A surface crowded with lysine and arginine poses an awkward chemical problem. These side chains end in positive charges that need water or a polar partner, yet their long stems are greasy, and here they lie beside small nonpolar residues. The surface belongs to a bacterial CopG family transcriptional regulator, and the binder facing it is a helical miniprotein of 90 residues.

Target sequence, possibly one domain of the protein: MPIKKEKLRLAAITILVKDRQKHSADVNRILTENGHLIMARLGVNVQRHCVSNCTAMIVVAVEGTARNIAKITKQLNGLYGIAAKASVFA

Starting binder: SLEKRQRKLQEKFVDKDIAMDDAFDKFLDNQQSKKLAKELRKEMKKARKLFLKVEKELKKVEDPDLKEAFILLIMSFKELYEQAETVLNQ

Every structure and binding outcome here is computed, and none is measured. Each trial makes one swap in the parent sequence, meaning the best design so far, and is judged against it.

## Trial 1: V14S

Is V14S a gain or a loss for binding, in your view?

Prediction: Seemingly a loss. In the parent sequence, V14 on the binder's first helix rests against target A70 and K74. With serine, the binder has no reliable placement. A small hydroxyl group is probably a poor substitute for valine against a methyl group and a lysine stem, and V14 stays.

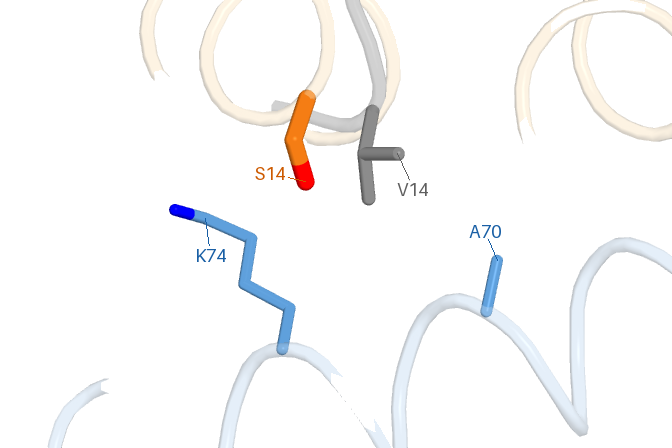
V14S, with the old side chain in gray, the new one in orange, and target A70 and K74 in blue. Only one of the repeated predictions is pictured each time, with dashes for its possible hydrogen bonds; the text counts only contacts that most of the models share.

## Trial 2: E79A

Could E79A give the binder a tighter hold on the target?

Prediction: No, a looser hold. E79, on the binder's third helix, only grazes target E6 and K7, yet the alanine variant yields no convincing complex. Such light contacts do not explain the loss, though glutamate may help attract this positive surface. E79 is retained.

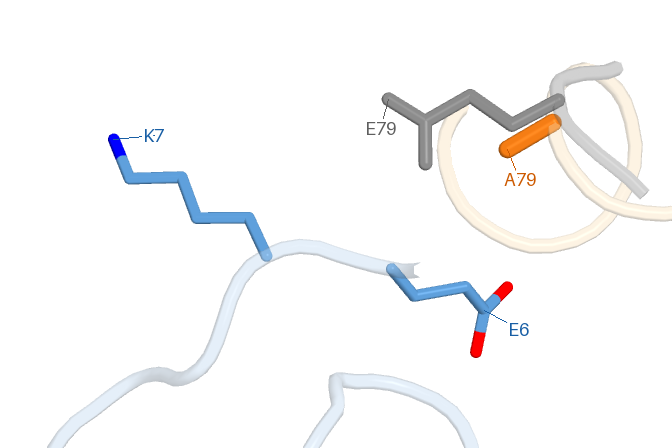
E79A beside target E6 and K7.

## Trial 3: L80D

What's the binding verdict on L80D?

Prediction: Unfavorable, with weaker binding. Binder L80, in the third helix, lies against target K4 and R67. Aspartate might seem a natural partner for both, but it leaves the docking uncertain. Its short side chain may lose water without reaching either charged tip. The swap is dropped.

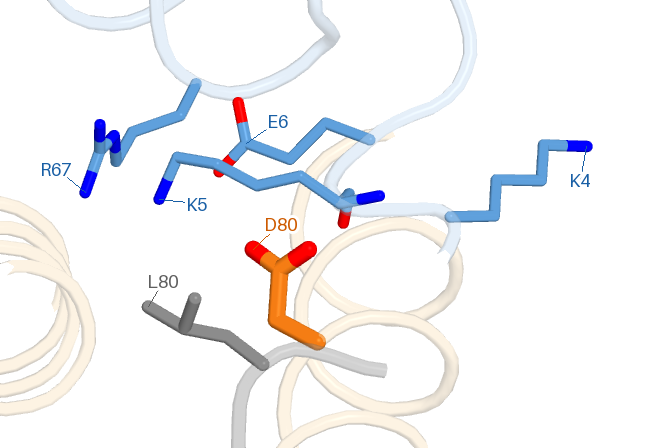
L80D with target K4, K5, E6 and R67.

## Trial 4: E68I

After E68I, does the binder bind the target more or less avidly?

Prediction: Less avidly, it seems. E68 in the binder's third helix brushes target V88. Isoleucine offers that valine a nonpolar neighbor, but no dependable arrangement emerges. The position may be too exposed to water to suit a greasy side chain, and the parent sequence stands.

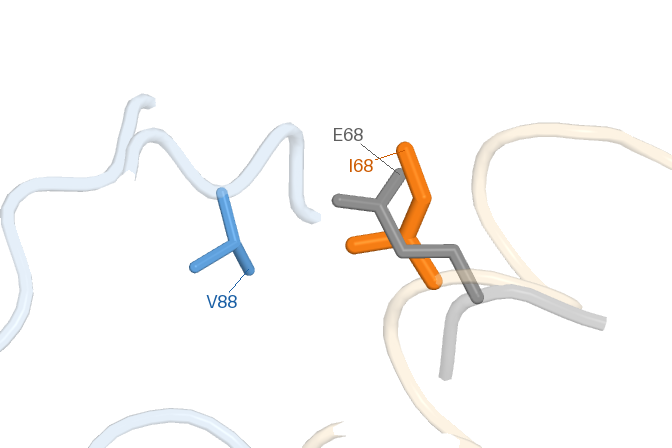
E68I near target V88.

## Trial 5: E68Q

Would you call E68Q a gain or a loss for binding?

Prediction: A gain, seemingly. Glutamine keeps the glancing contact with target V88 and adds another with target A90, too little to explain the result. Taken with the isoleucine variant, it suggests that this position prefers a polar side chain without a charge. E68Q joins the parent sequence.

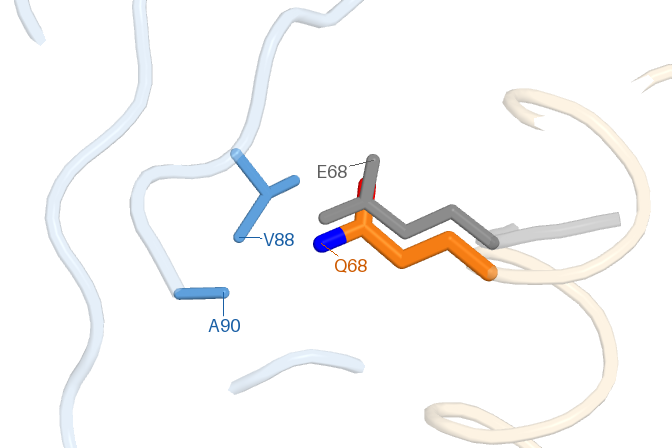
E68Q with target V88 and A90.

## Trial 6: L72T

Could L72T tighten the binder's grip?

Prediction: No, the grip loosens. From the binder's third helix, L72 nestles against R9 and V88 on the target's strands. Threonine makes no lasting contact, and the binder sits differently. Leucine's longer nonpolar reach appears to help fix the helix in place, so it stays.

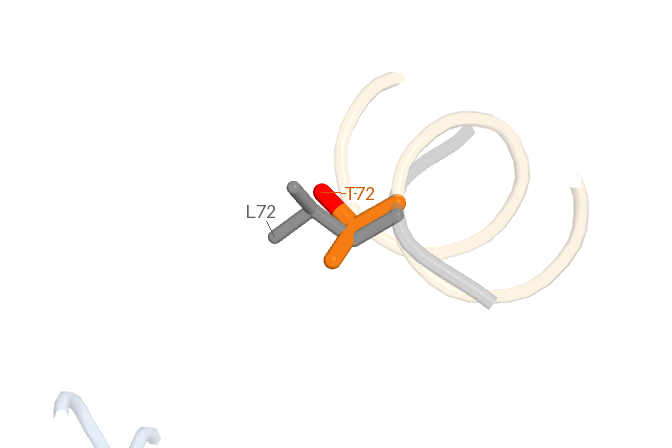
L72T, with the old binder laid onto the new pose and no target residue near enough to draw.

## Trial 7: D21A

What's the verdict on binding for D21A?

Prediction: Indifferent, with no real change. D21 in the binder's first helix forms a salt bridge and a backbone hydrogen bond with target K4, and leans on target R67. Alanine keeps only the R67 contact, and binder F24, D25 and L28 also let go of K4. Meanwhile binder Q83 meets K4 and binder T86 meets target M1, which may compensate. The swap is not carried forward.

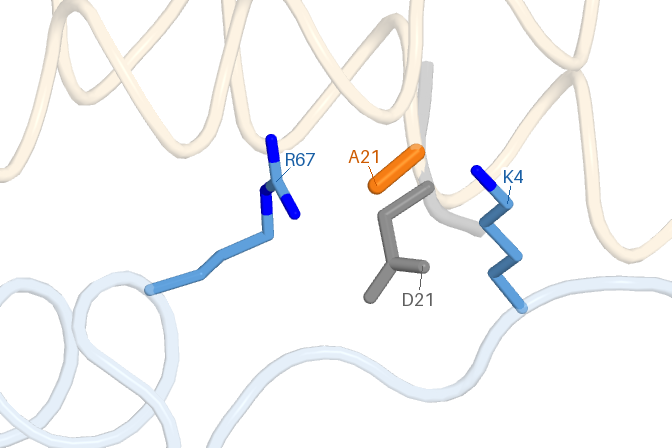
D21A with target K4 and R67.

## Trial 8: E11N

With E11N, is the target bound more or less avidly?

Prediction: More avidly, it seems. At this position in the binder's first helix, glutamate and asparagine both lie against target K74, so the contacts leave the gain unexplained. Notice that a lysine's neighbor need not be acidic. E11N is carried forward with E68Q.

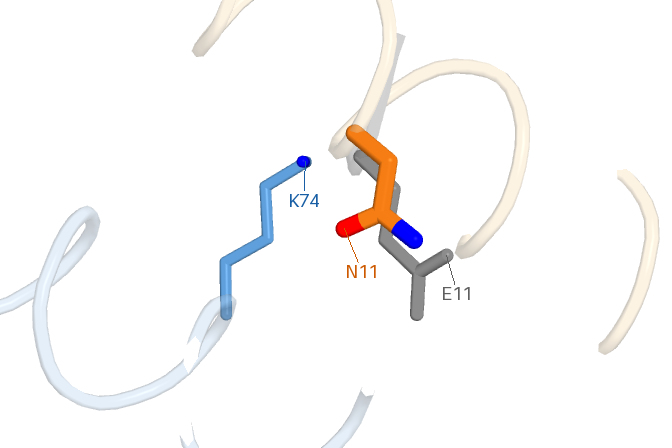
E11N beside target K74.

## Trial 9: D17L

Do you expect a gain or a loss for binding from D17L?

Prediction: Seemingly a large loss. D17, on the binder's first helix, presses against target R67 and forms a salt bridge with it. Leucine has a similar branched shape but no charge, and the variant cannot be placed with confidence. The charge pairing is probably an important anchor, and D17 remains.

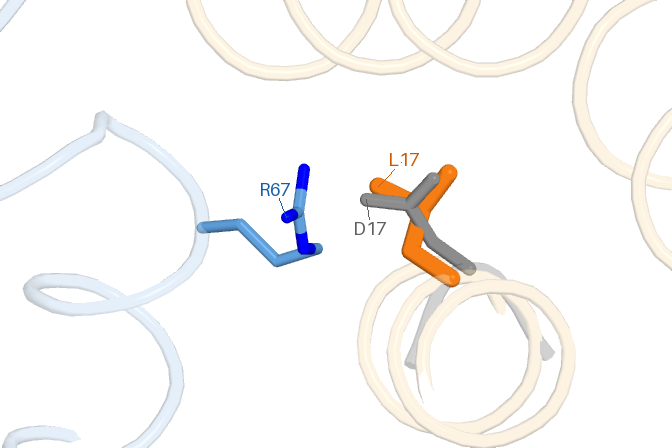
D17L beside target R67.

## Trial 10: E79H

Could E79H give the binder a firmer hold?

Prediction: No, a weaker one. Binder E79 sits close to the like charge of target E6. Histidine removes that pairing, rests on E6 and hydrogen-bonds to the backbone of target K5, while binder F24 and Q83 gain contact with target I3. However, Q83 loses its own hydrogen bond to the K5 backbone. Since alanine also fares worse, the negative charge may be useful overall among these lysines. Glutamate stays.

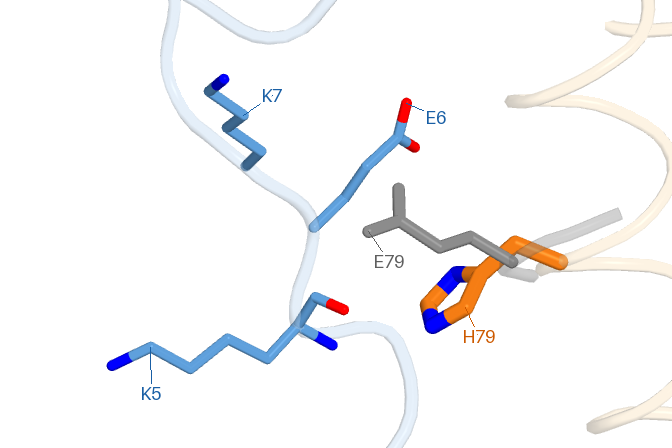
E79H with target K5, E6 and K7.

## Trial 11: L80Y

What binding verdict does L80Y earn?

Prediction: Strongly unfavorable, with much weaker binding. Binder L80 lies along target K4 and R67, whereas the tyrosine variant finds no trustworthy fit. The larger ring may be hard to accommodate as this parent sequence sits on the target. Leucine is kept.

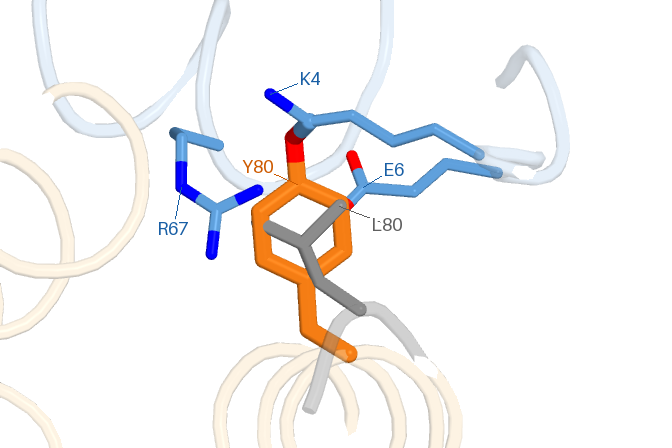
L80Y with target K4, E6 and R67.

## Trial 12: A69M

After A69M, is binding more or less avid?

Prediction: More avid, apparently. A69 in the binder's third helix has no consistent contact with the target. Methionine reaches far enough to skim target A66, I69, A70, A86 and V88, and its flexible, nonpolar chain plausibly suits this patch between helix and strand. Elsewhere, binder L73 meets target A66 and binder E79 hydrogen-bonds to the backbone of target K7, although binder V14 leaves target K74. A69M enters the parent sequence.

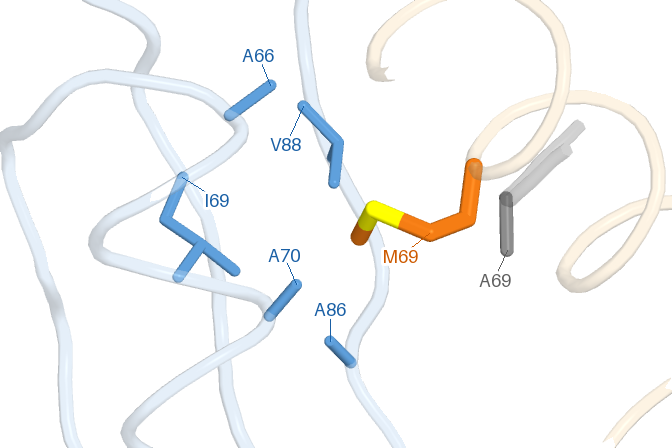
A69M with target A66, I69, A70, A86 and V88.

## Trial 13: L73Y

In your view, is L73Y a gain or a loss for binding?

Prediction: A loss, it appears. L73 on the binder's third helix covers target A66 and A70, while tyrosine covers target R67 and A70. Binder I18 and D21 lose contact with R67, and binder R7 comes near the like charge of target K85. Binder V14 and D15 gain contact with target K74, evidently not enough. The ring may disturb the packing around the arginine, and L73 stays.

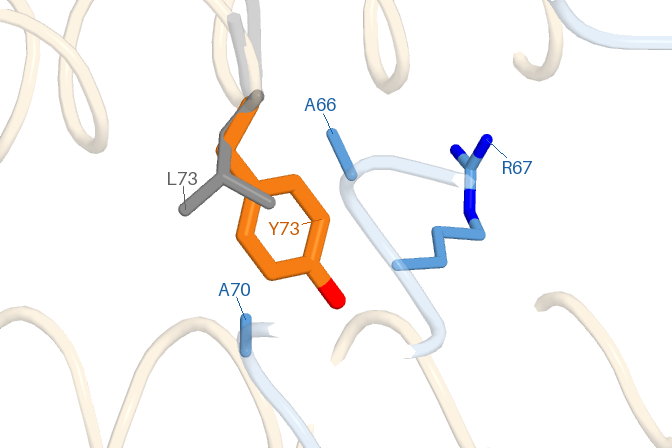
L73Y with target A66, R67 and A70.

## Trial 14: S76D

Could S76D strengthen the binder's hold on the target?

Prediction: Yes, a tighter hold. S76 in the binder's third helix hydrogen-bonds to target E6 and R67. Aspartate keeps a backbone hydrogen bond with R67, forms a salt bridge with target R9, and both touches target A66 and hydrogen-bonds to its backbone. A carboxylate with such partners can plausibly repay the cost of leaving water.

Binder M69 also settles onto target I69 and V88, and binder V14 onto target K71. Binder E79 no longer crowds target E6, but gives up its bond to the backbone of target K7. S76D is carried forward.

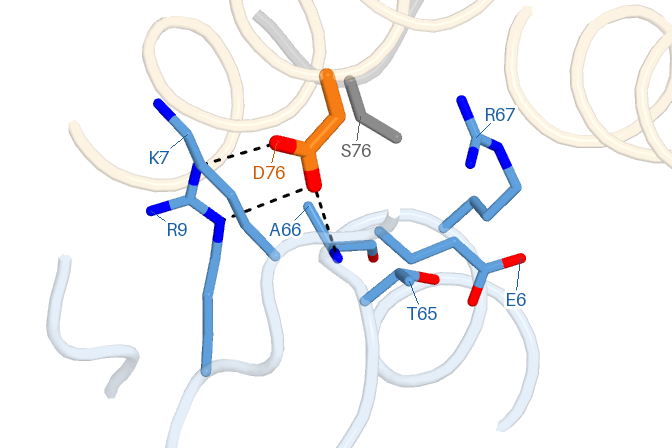
S76D with target E6, K7, R9, T65, A66 and R67.

## Trial 15: D65H

What's the binding verdict on D65H?

Prediction: Unfavorable, as binding weakens. D65 in the binder's third helix lightly touches target A86 and S87, and histidine holds no steady contact. Binder M69 slips from target I69 and V88, and binder L72 from target A90. The cost may therefore lie in loosened packing nearby. D65 is retained.

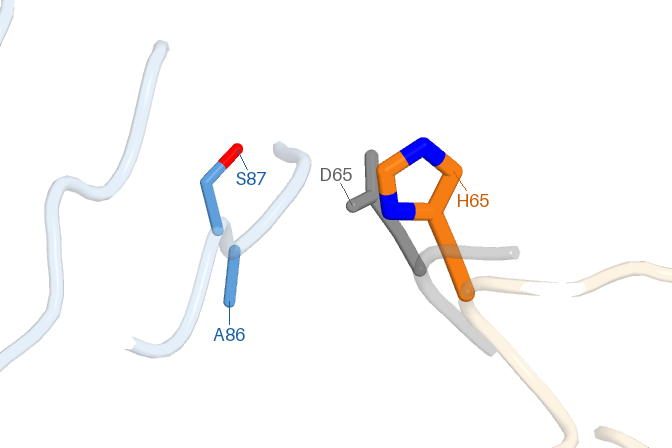
D65H near target A86 and S87.

## Trial 16: L80A

After L80A, does the binder bind more or less avidly?

Prediction: Apparently neither; binding looks unchanged. Where leucine rests on target K4 and R67, alanine only grazes R67, and binder D17, I18 and L73 also lose packing against that arginine. In possible compensation, binder D21 forms a salt bridge with it, and binder D65 contacts and hydrogen-bonds to target S87. Leucine's bulk seems dispensable here, but the parent sequence is left as it is.

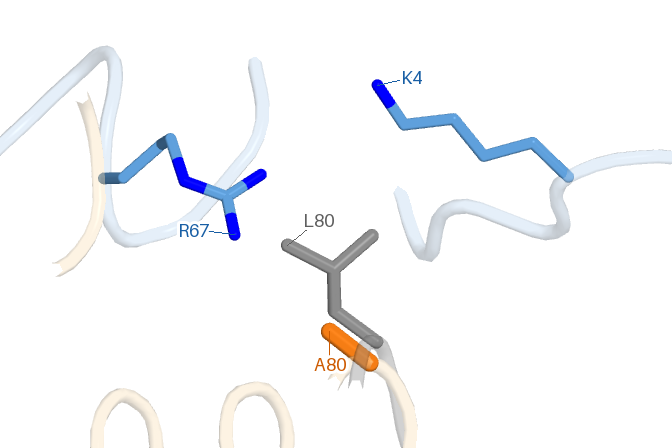
L80A with target K4 and R67.

## Trial 17: L80Y

Is L80Y a gain or a loss for binding, now that the parent sequence carries A69M/S76D?

Prediction: Seemingly neither; a wash. Tyrosine lies against target E6 and R67 instead of K4 and R67, and the surrounding contacts shift just as they do with alanine. The same swap is a large predicted loss in trial 11. A69M/S76D may anchor the binder well enough to tolerate the ring, though neither swap can be credited alone. L80 stays.

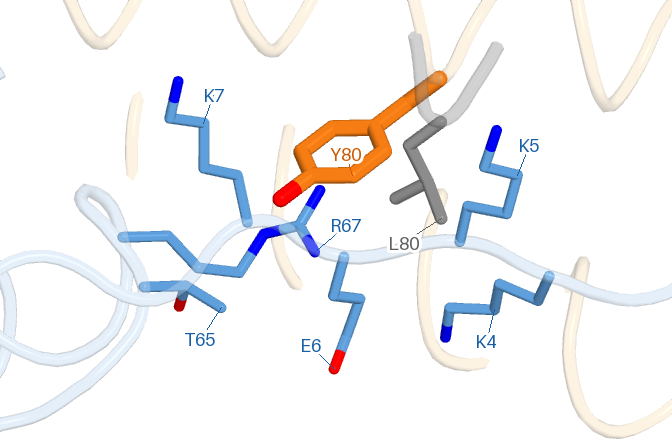
L80Y with target K4, K5, E6, K7, T65 and R67.

## What this target wants

The best design overall carries E11N/E68Q/A69M/S76D. It is predicted to bind far better than the starting binder, through a confidently modelled interface.

Its sequence: SLEKRQRKLQNKFVDKDIAMDDAFDKFLDNQQSKKLAKELRKEMKKARKLFLKVEKELKKVEDPDLKQMFILLIMDFKELYEQAETVLNQ

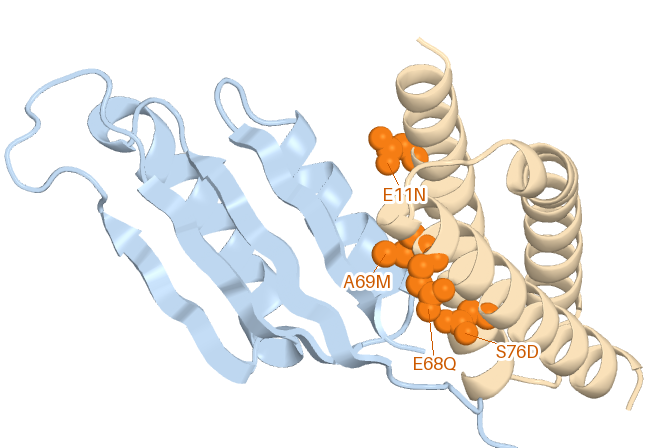
The whole final complex, with the target in pale blue, the binder in pale orange and the side chains of E11N/E68Q/A69M/S76D as orange spheres.

The predictions favor a binder whose first and third helices combine well-placed acids with nonpolar packing. Aspartate suits binder position 17, opposite target R67, and position 76, where it reaches target R9 and the backbone of A66. Binder V14, M69, L72 and L73 supply nonpolar side chains for the patch around target A66, I69, A70 and V88.

At the margins, the predictions favor neutral amides at binder positions 11 and 68, and the existing acids at 65 and 79. Binder position 21 tolerates alanine, and position 80 accepts alanine or tyrosine once A69M/S76D is present.

The computed outcomes argue most strongly against trading binder D17 for leucine, or placing tyrosine at 80 without that support. They also discourage small polar residues at binder positions 14 and 72, isoleucine at 68 and tyrosine at 73. Aspartate at 80 fares poorly in the starting binder despite its positive neighbors, which suggests that where an acid sits matters as much as its charge.